# Mutating a nanobody against a VOC family protein

The target was a VOC family protein from a Deltaproteobacteria bacterium: MMQLDHTIIPVKNKEEAAGLITKLFGLPNPETTGHFCAVKINDSLTFDFANSKNINSHHYAFWVDTKTFKEILGKVRAEKIIIGSKPLERDDQVGERENSKHFYFFDPDGHNWEVMVRK

The starting binder was a nanobody (VHH) of 122 residues: QVQLQESGGGLVQAGDSLRLSCTTSGSISSIKTVGWFRQAPGEEREFGASIFRNGSTNYADSVKGRFTISRDNAKNTVYLQMNSLKAEDTAVYYCAASESYAYRKAEYYDYWGQGTQVTVSS

Backbone model:
Amino acid sequence: MMQLDHTIIPVKNKEEAAGLITKLFGLPNPETTGHFCAVKINDSLTFDFANSKNINSHHYAFWVDTKTFKEILGKVRAEKIIIGSKPLERDDQVGERENSKHFYFFDPDGHNWEVMVRK
Amino acid sequence: QVQLQESGGGLVQAGDSLRLSCTTSGSISSIKTVGWFRQAPGEEREFGASIFRNGSTNYADSVKGRFTISRDNAKNTVYLQMNSLKAEDTAVYYCAASESYAYRKAEYYDYWGQGTQVTVSS
């Protein structure tokens, strides 16, 4: 079985971007190692934030439990980041599917984050 | 305490260009976003453009491709370059700053300039 171990997240300022993501998602503090500011997403996945002059926006989506969903939503709103019910929308609404809820937000580097919870 | 001073407004003809400046002073290290809003008589304040401290820019659809927001950190100045101006661009233009990564919602901006008039005649 293949499992994603890590990926590089290109950003304009790795310390600032990693710090924001750990704050919003309630994750352990980032660890800076050379070119990377590493964020442990879970026991098996690390996001390596790296400084880049050219950033193409990417989409990152997570299944979370109900408690985590509410906590992340609260933190995103406290940072005055507008959420959306659809990938490219900023309608300030939580979206729904038949068996799940979700919301999207953009970070300052233009990456699109999605948080989903099963009903 | 953050102070914002706009300059560069005036009367121009349709099709002309104009560059607005917004100089920030005071306790500016906490500022994450600077934006430009505009208000025509009898209308609500409308988002135009914003720039985050990491340099990323955002634009309203109505100005995208015609307006460019930029920053000179050495001068603590944010610019709004307005090209191909139209009569509907006539408004008071306000510079605003936020301690958050505010986007288009005026209520998320903590500090406001006094505004500069831009009038585009046909």

Residues are numbered sequentially along each chain, not by an antibody scheme. Every structure and every mutation's effect below was computed, and none was measured.

The site combined the target's helical residues E16 and L20 with several loops. The nanobody's CDR2 loop met target K12, E16, P108 and D109. Its CDR3 loop reached from target E16, L20 and P108 across to K80, I82, R90 and D92. Each variant was one mutation of the running best, which began as the starting design.

1. S56Y replaced a CDR2 serine that hydrogen-bonded to target K12 and the backbone of target P108. Here was the deal with this variant: it was predicted to bind far worse, and it was dropped. No reliable pose emerged, perhaps because a tyrosine ring could not fit where the small serine had made its bonds.

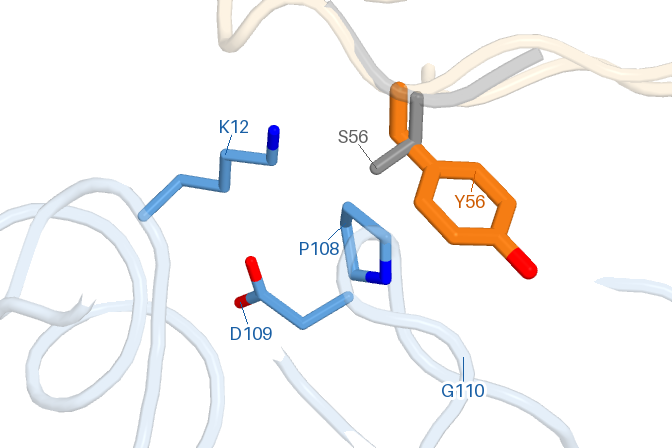
S56Y, with the old side chain in gray, the new one in orange, and target K12, P108, D109 and G110 in blue. Dashes in these pictures mark polar contacts in a single prediction; some don't hold up in repeat predictions, and the text doesn't count them.

2. F52W enlarged a CDR2 ring that rested on target P108. The mutation rendered the binder less potent in the prediction, so F52 stayed. Tryptophan still lay against the proline but found no additional partner, suggesting that phenylalanine already suited this small nonpolar surface.

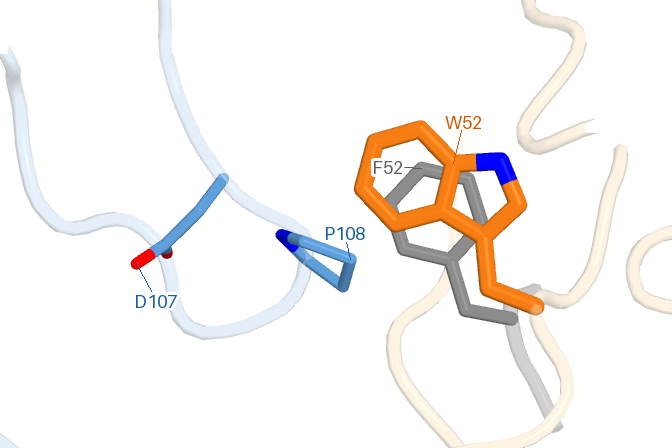
F52W beside target D107 and P108.

3. R53Y changed a CDR2 arginine that lay against target E16 and formed a salt bridge with it. Placed in the running best, it seemed highly unfavorable to predicted binding and was set aside. The binder could no longer be placed with confidence, plausibly because neutral tyrosine could not replace the charge pairing.

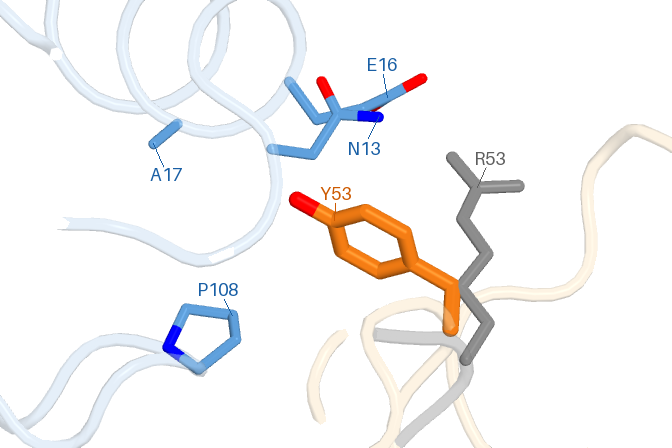
R53Y with target N13, E16, A17 and P108.

4. E99D shortened a CDR3 glutamate that had no consistent contact with the target. When evaluated, this binder was predicted to bind about as strongly as the running best, which kept E99. Aspartate made no steady contact either. Elsewhere, binder Y108 picked up packing against target I82, with no evident benefit.

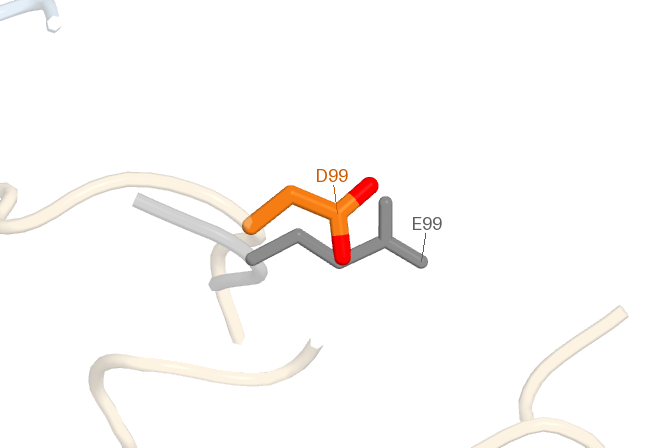
E99D, with no target residue near enough to be drawn.

5. Y101W swapped a CDR3 tyrosine that hydrogen-bonded to target E16 and nestled against target L20 and P108. The story with this variant was better predicted binding, and it became the running best. Tryptophan gave up the hydrogen bond but packed against all three residues. Its broader ring probably covered this partly nonpolar patch well enough to outweigh the loss.

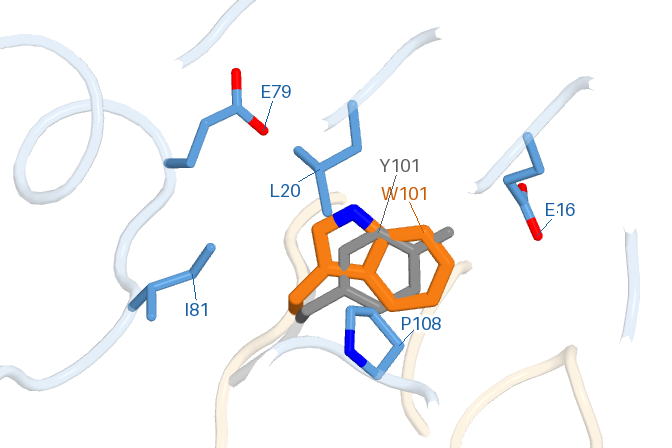
Y101W among target E16, L20, E79, I81 and P108.

6. Y103F removed the hydroxyl from a CDR3 tyrosine that, in the running best, leaned on target R90 and hydrogen-bonded to it. This left the modelled binder about as potent as before, and it was not carried forward. Phenylalanine kept the packing without the bond, so the hydroxyl seemed to contribute little.

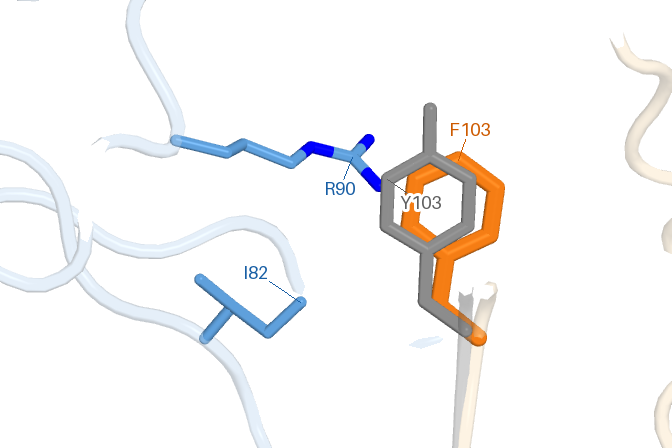
Y103F next to target I82 and R90.

7. Y108M put a flexible, nonpolar side chain in place of a CDR3 tyrosine that lay against target K80. It appeared very unfavorable to computed binding and was discarded. With no dependable pose, there were no contacts to explain the result, though methionine may have been a poor partner for the charged lysine.

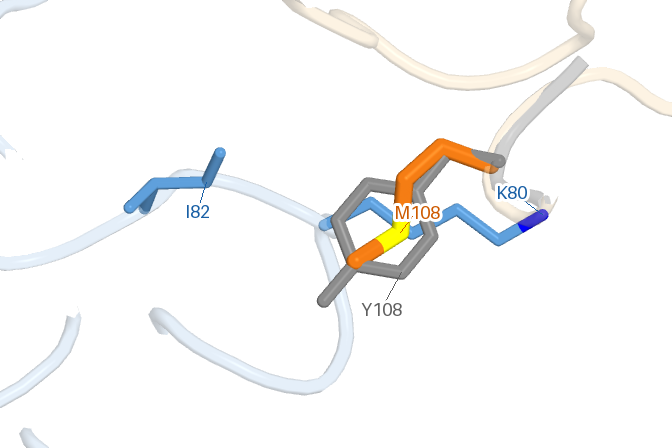
Binder mutation Y108M near target K80 and I82.

8. K105F replaced a CDR3 lysine that touched target I82 and formed a salt bridge with target D92. On evaluation, this binder was expected to bind far more weakly than the running best, so K105 stayed. Phenylalanine preserved the I82 contact but lost the salt bridge, which pointed to charge as an important part of the lysine's contribution.

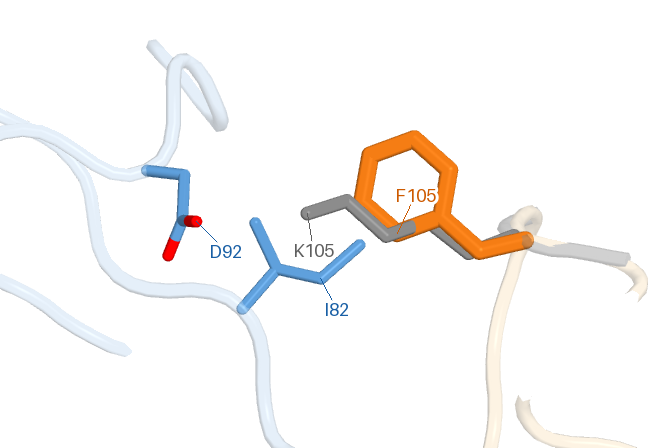
K105F with target I82 and D92.

9. S56T added a methyl group to the serine that bonded to target K12 and the P108 backbone. The upshot for this variant was about the same predicted binding, and serine was retained. Threonine made both hydrogen bonds, probably because, unlike tyrosine, it held its hydroxyl at the same short reach from the backbone.

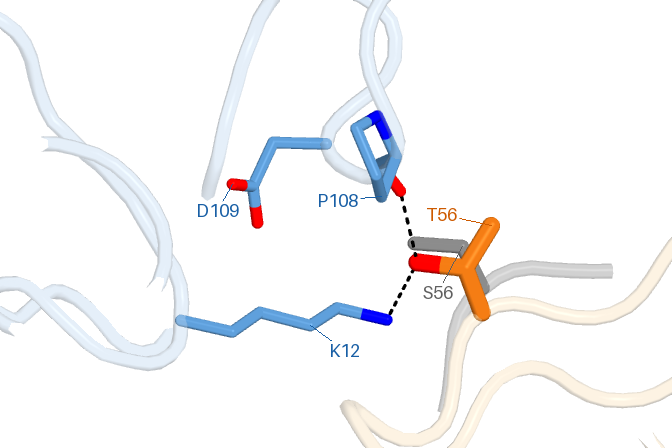
S56T beside target K12, P108 and D109.

10. Y108D put a short acidic residue in place of the tyrosine resting on target K80. It rendered the binder more potent in the prediction and joined W101 in the running best. Aspartate still packed against K80, while binder W101 gained both packing and a backbone-to-backbone hydrogen bond with target E79. A negative charge near the lysine may have helped CDR3 settle closer, although no salt bridge to K80 was seen.

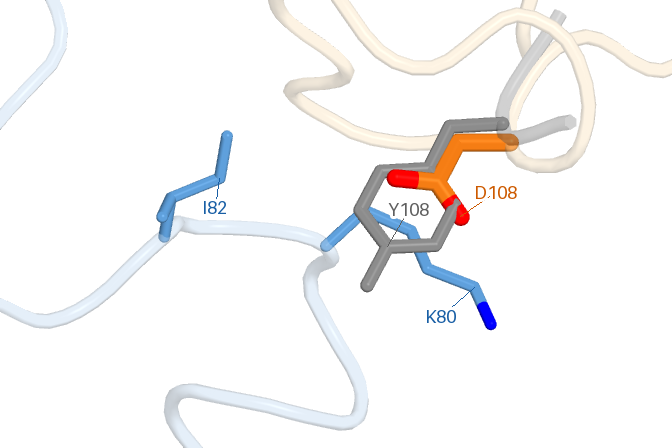
Binder mutation Y108D with target K80 and I82.

11. D108A trimmed that new aspartate, which contacted target K80, to a methyl side chain. In the running best, this seemed strongly unfavorable to predicted binding, and D108 was kept. Alanine still touched K80, but binder W101 lost its packing against target E79. The aspartate's advantage therefore seemed to involve its carboxylate, beyond simply being smaller than tyrosine.

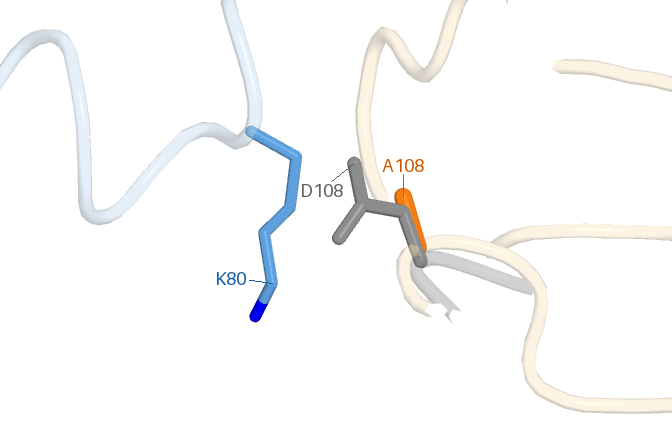
Binder mutation D108A beside target K80.

12. D108E kept the negative charge next to target K80 and lengthened the side chain by one carbon. Once evaluated, this binder was predicted to bind much more weakly than the running best and was dropped. Its position on the target was uncertain. Charge alone was apparently insufficient, and the aspartate's shorter reach probably mattered too.

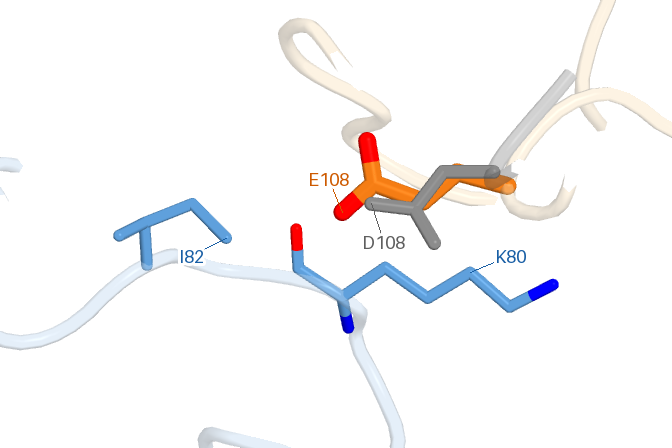
Binder mutation D108E near target K80 and I82.

13. Y103M exchanged the tyrosine, which by then packed against both target I82 and R90, for a flexible chain. The deal here was worse predicted binding, so Y103 remained. Methionine touched only R90, and neighboring binder R104 lost its hydrogen bond to the R90 backbone. Since phenylalanine had been tolerated earlier, a flat aromatic ring may have helped hold this stretch of CDR3 in place.

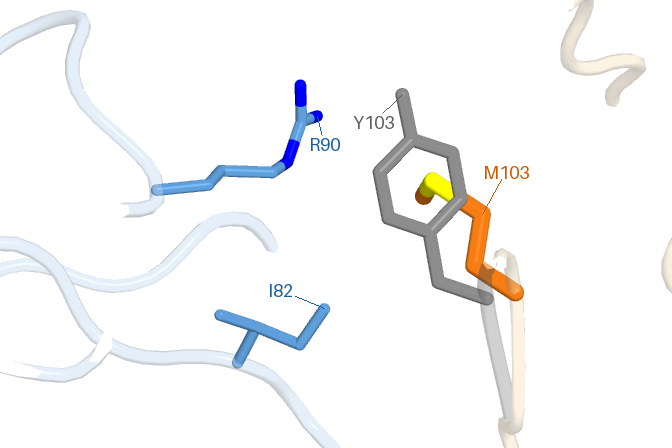
Y103M with target I82 and R90.

14. S100D introduced a negative charge at a CDR3 serine that sat against target E79 and K80. It made the modelled binder far less potent and was not kept. No trustworthy pose resulted. Repulsion from E79, or crowding by the larger side chain, could have outweighed any attraction to K80.

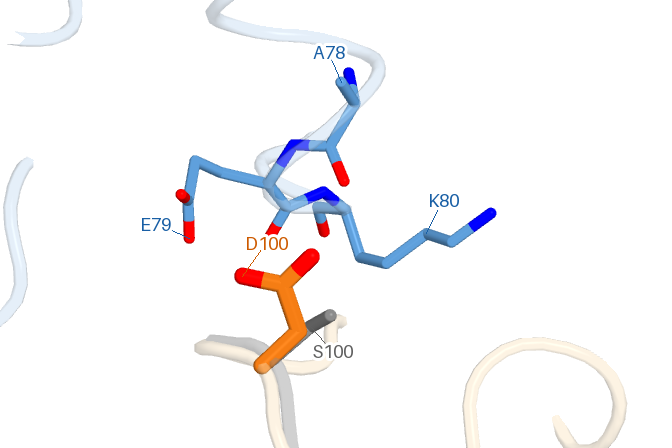
S100D laid onto the earlier design's pose, with target A78, E79 and K80.

15. F52V replaced the ring on target P108 with a small, branched side chain. It appeared highly unfavorable to computed binding, and the running best kept F52. The prediction gave no convincing arrangement of the complex. Valine was probably too short to cover the proline as an aromatic face could.

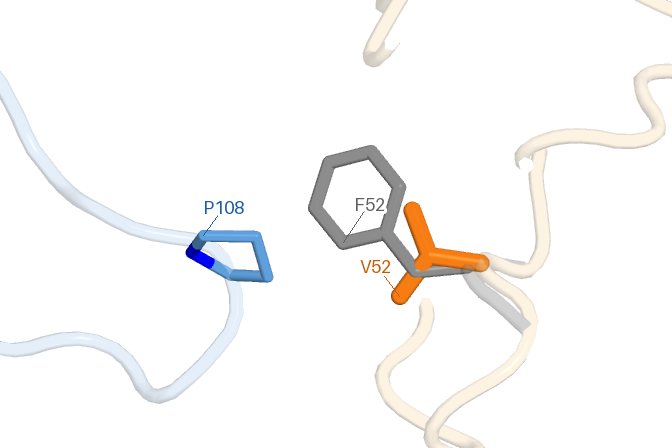
F52V beside target P108.

16. S56W put a large double ring in place of the serine that bonded to target K12 and the P108 backbone. When evaluated, this binder was predicted to bind far more weakly than the running best and was set aside. As with tyrosine, it could not be reliably positioned. Added bulk and the loss of a closely held hydroxyl were the likely causes.

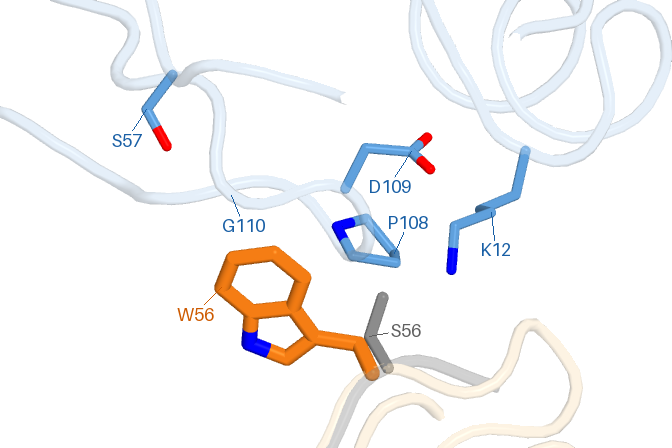
S56W among target K12, S57, P108, D109 and G110.

The best design overall carried Y101W and Y108D: QVQLQESGGGLVQAGDSLRLSCTTSGSISSIKTVGWFRQAPGEEREFGASIFRNGSTNYADSVKGRFTISRDNAKNTVYLQMNSLKAEDTAVYYCAASESWAYRKAEDYDYWGQGTQVTVSS

It was predicted to bind far better than the starting nanobody, and its interface was modelled with confidence.

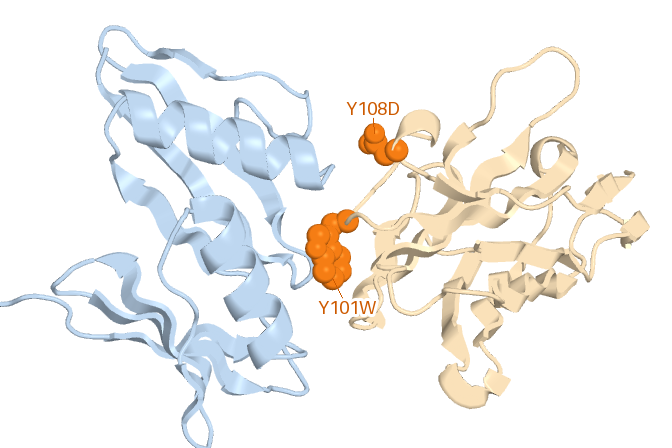
The whole final complex, with the target in pale blue, the binder in pale orange, and the side chains from Y101W and Y108D as orange spheres.

So what did this target want from a binder? In CDR2, the predictions favored phenylalanine at 52 against target P108, over both a larger ring and a smaller branched side chain. They favored arginine at 53 to pair with target E16, and serine or threonine at 56 to bond with target K12 and the P108 backbone. Binder N54 also hydrogen-bonded to this patch but was never varied.

In CDR3, the predictions favored serine over aspartate at 100, and tryptophan at 101 spanning target E16, L20, E79 and P108. They also favored an aromatic ring at 103 against target R90, lysine at 105 paired with target D92, and, of the residues tried at binder position 108, specifically aspartate beside target K80.

The changes to avoid, by these predictions, were trading either salt bridge for an aromatic ring, putting a bulky residue at binder position 56, removing the ring at 52 or 103, and placing an acid at 100. Even a conservative swap could be costly, as glutamate was in place of binder D108.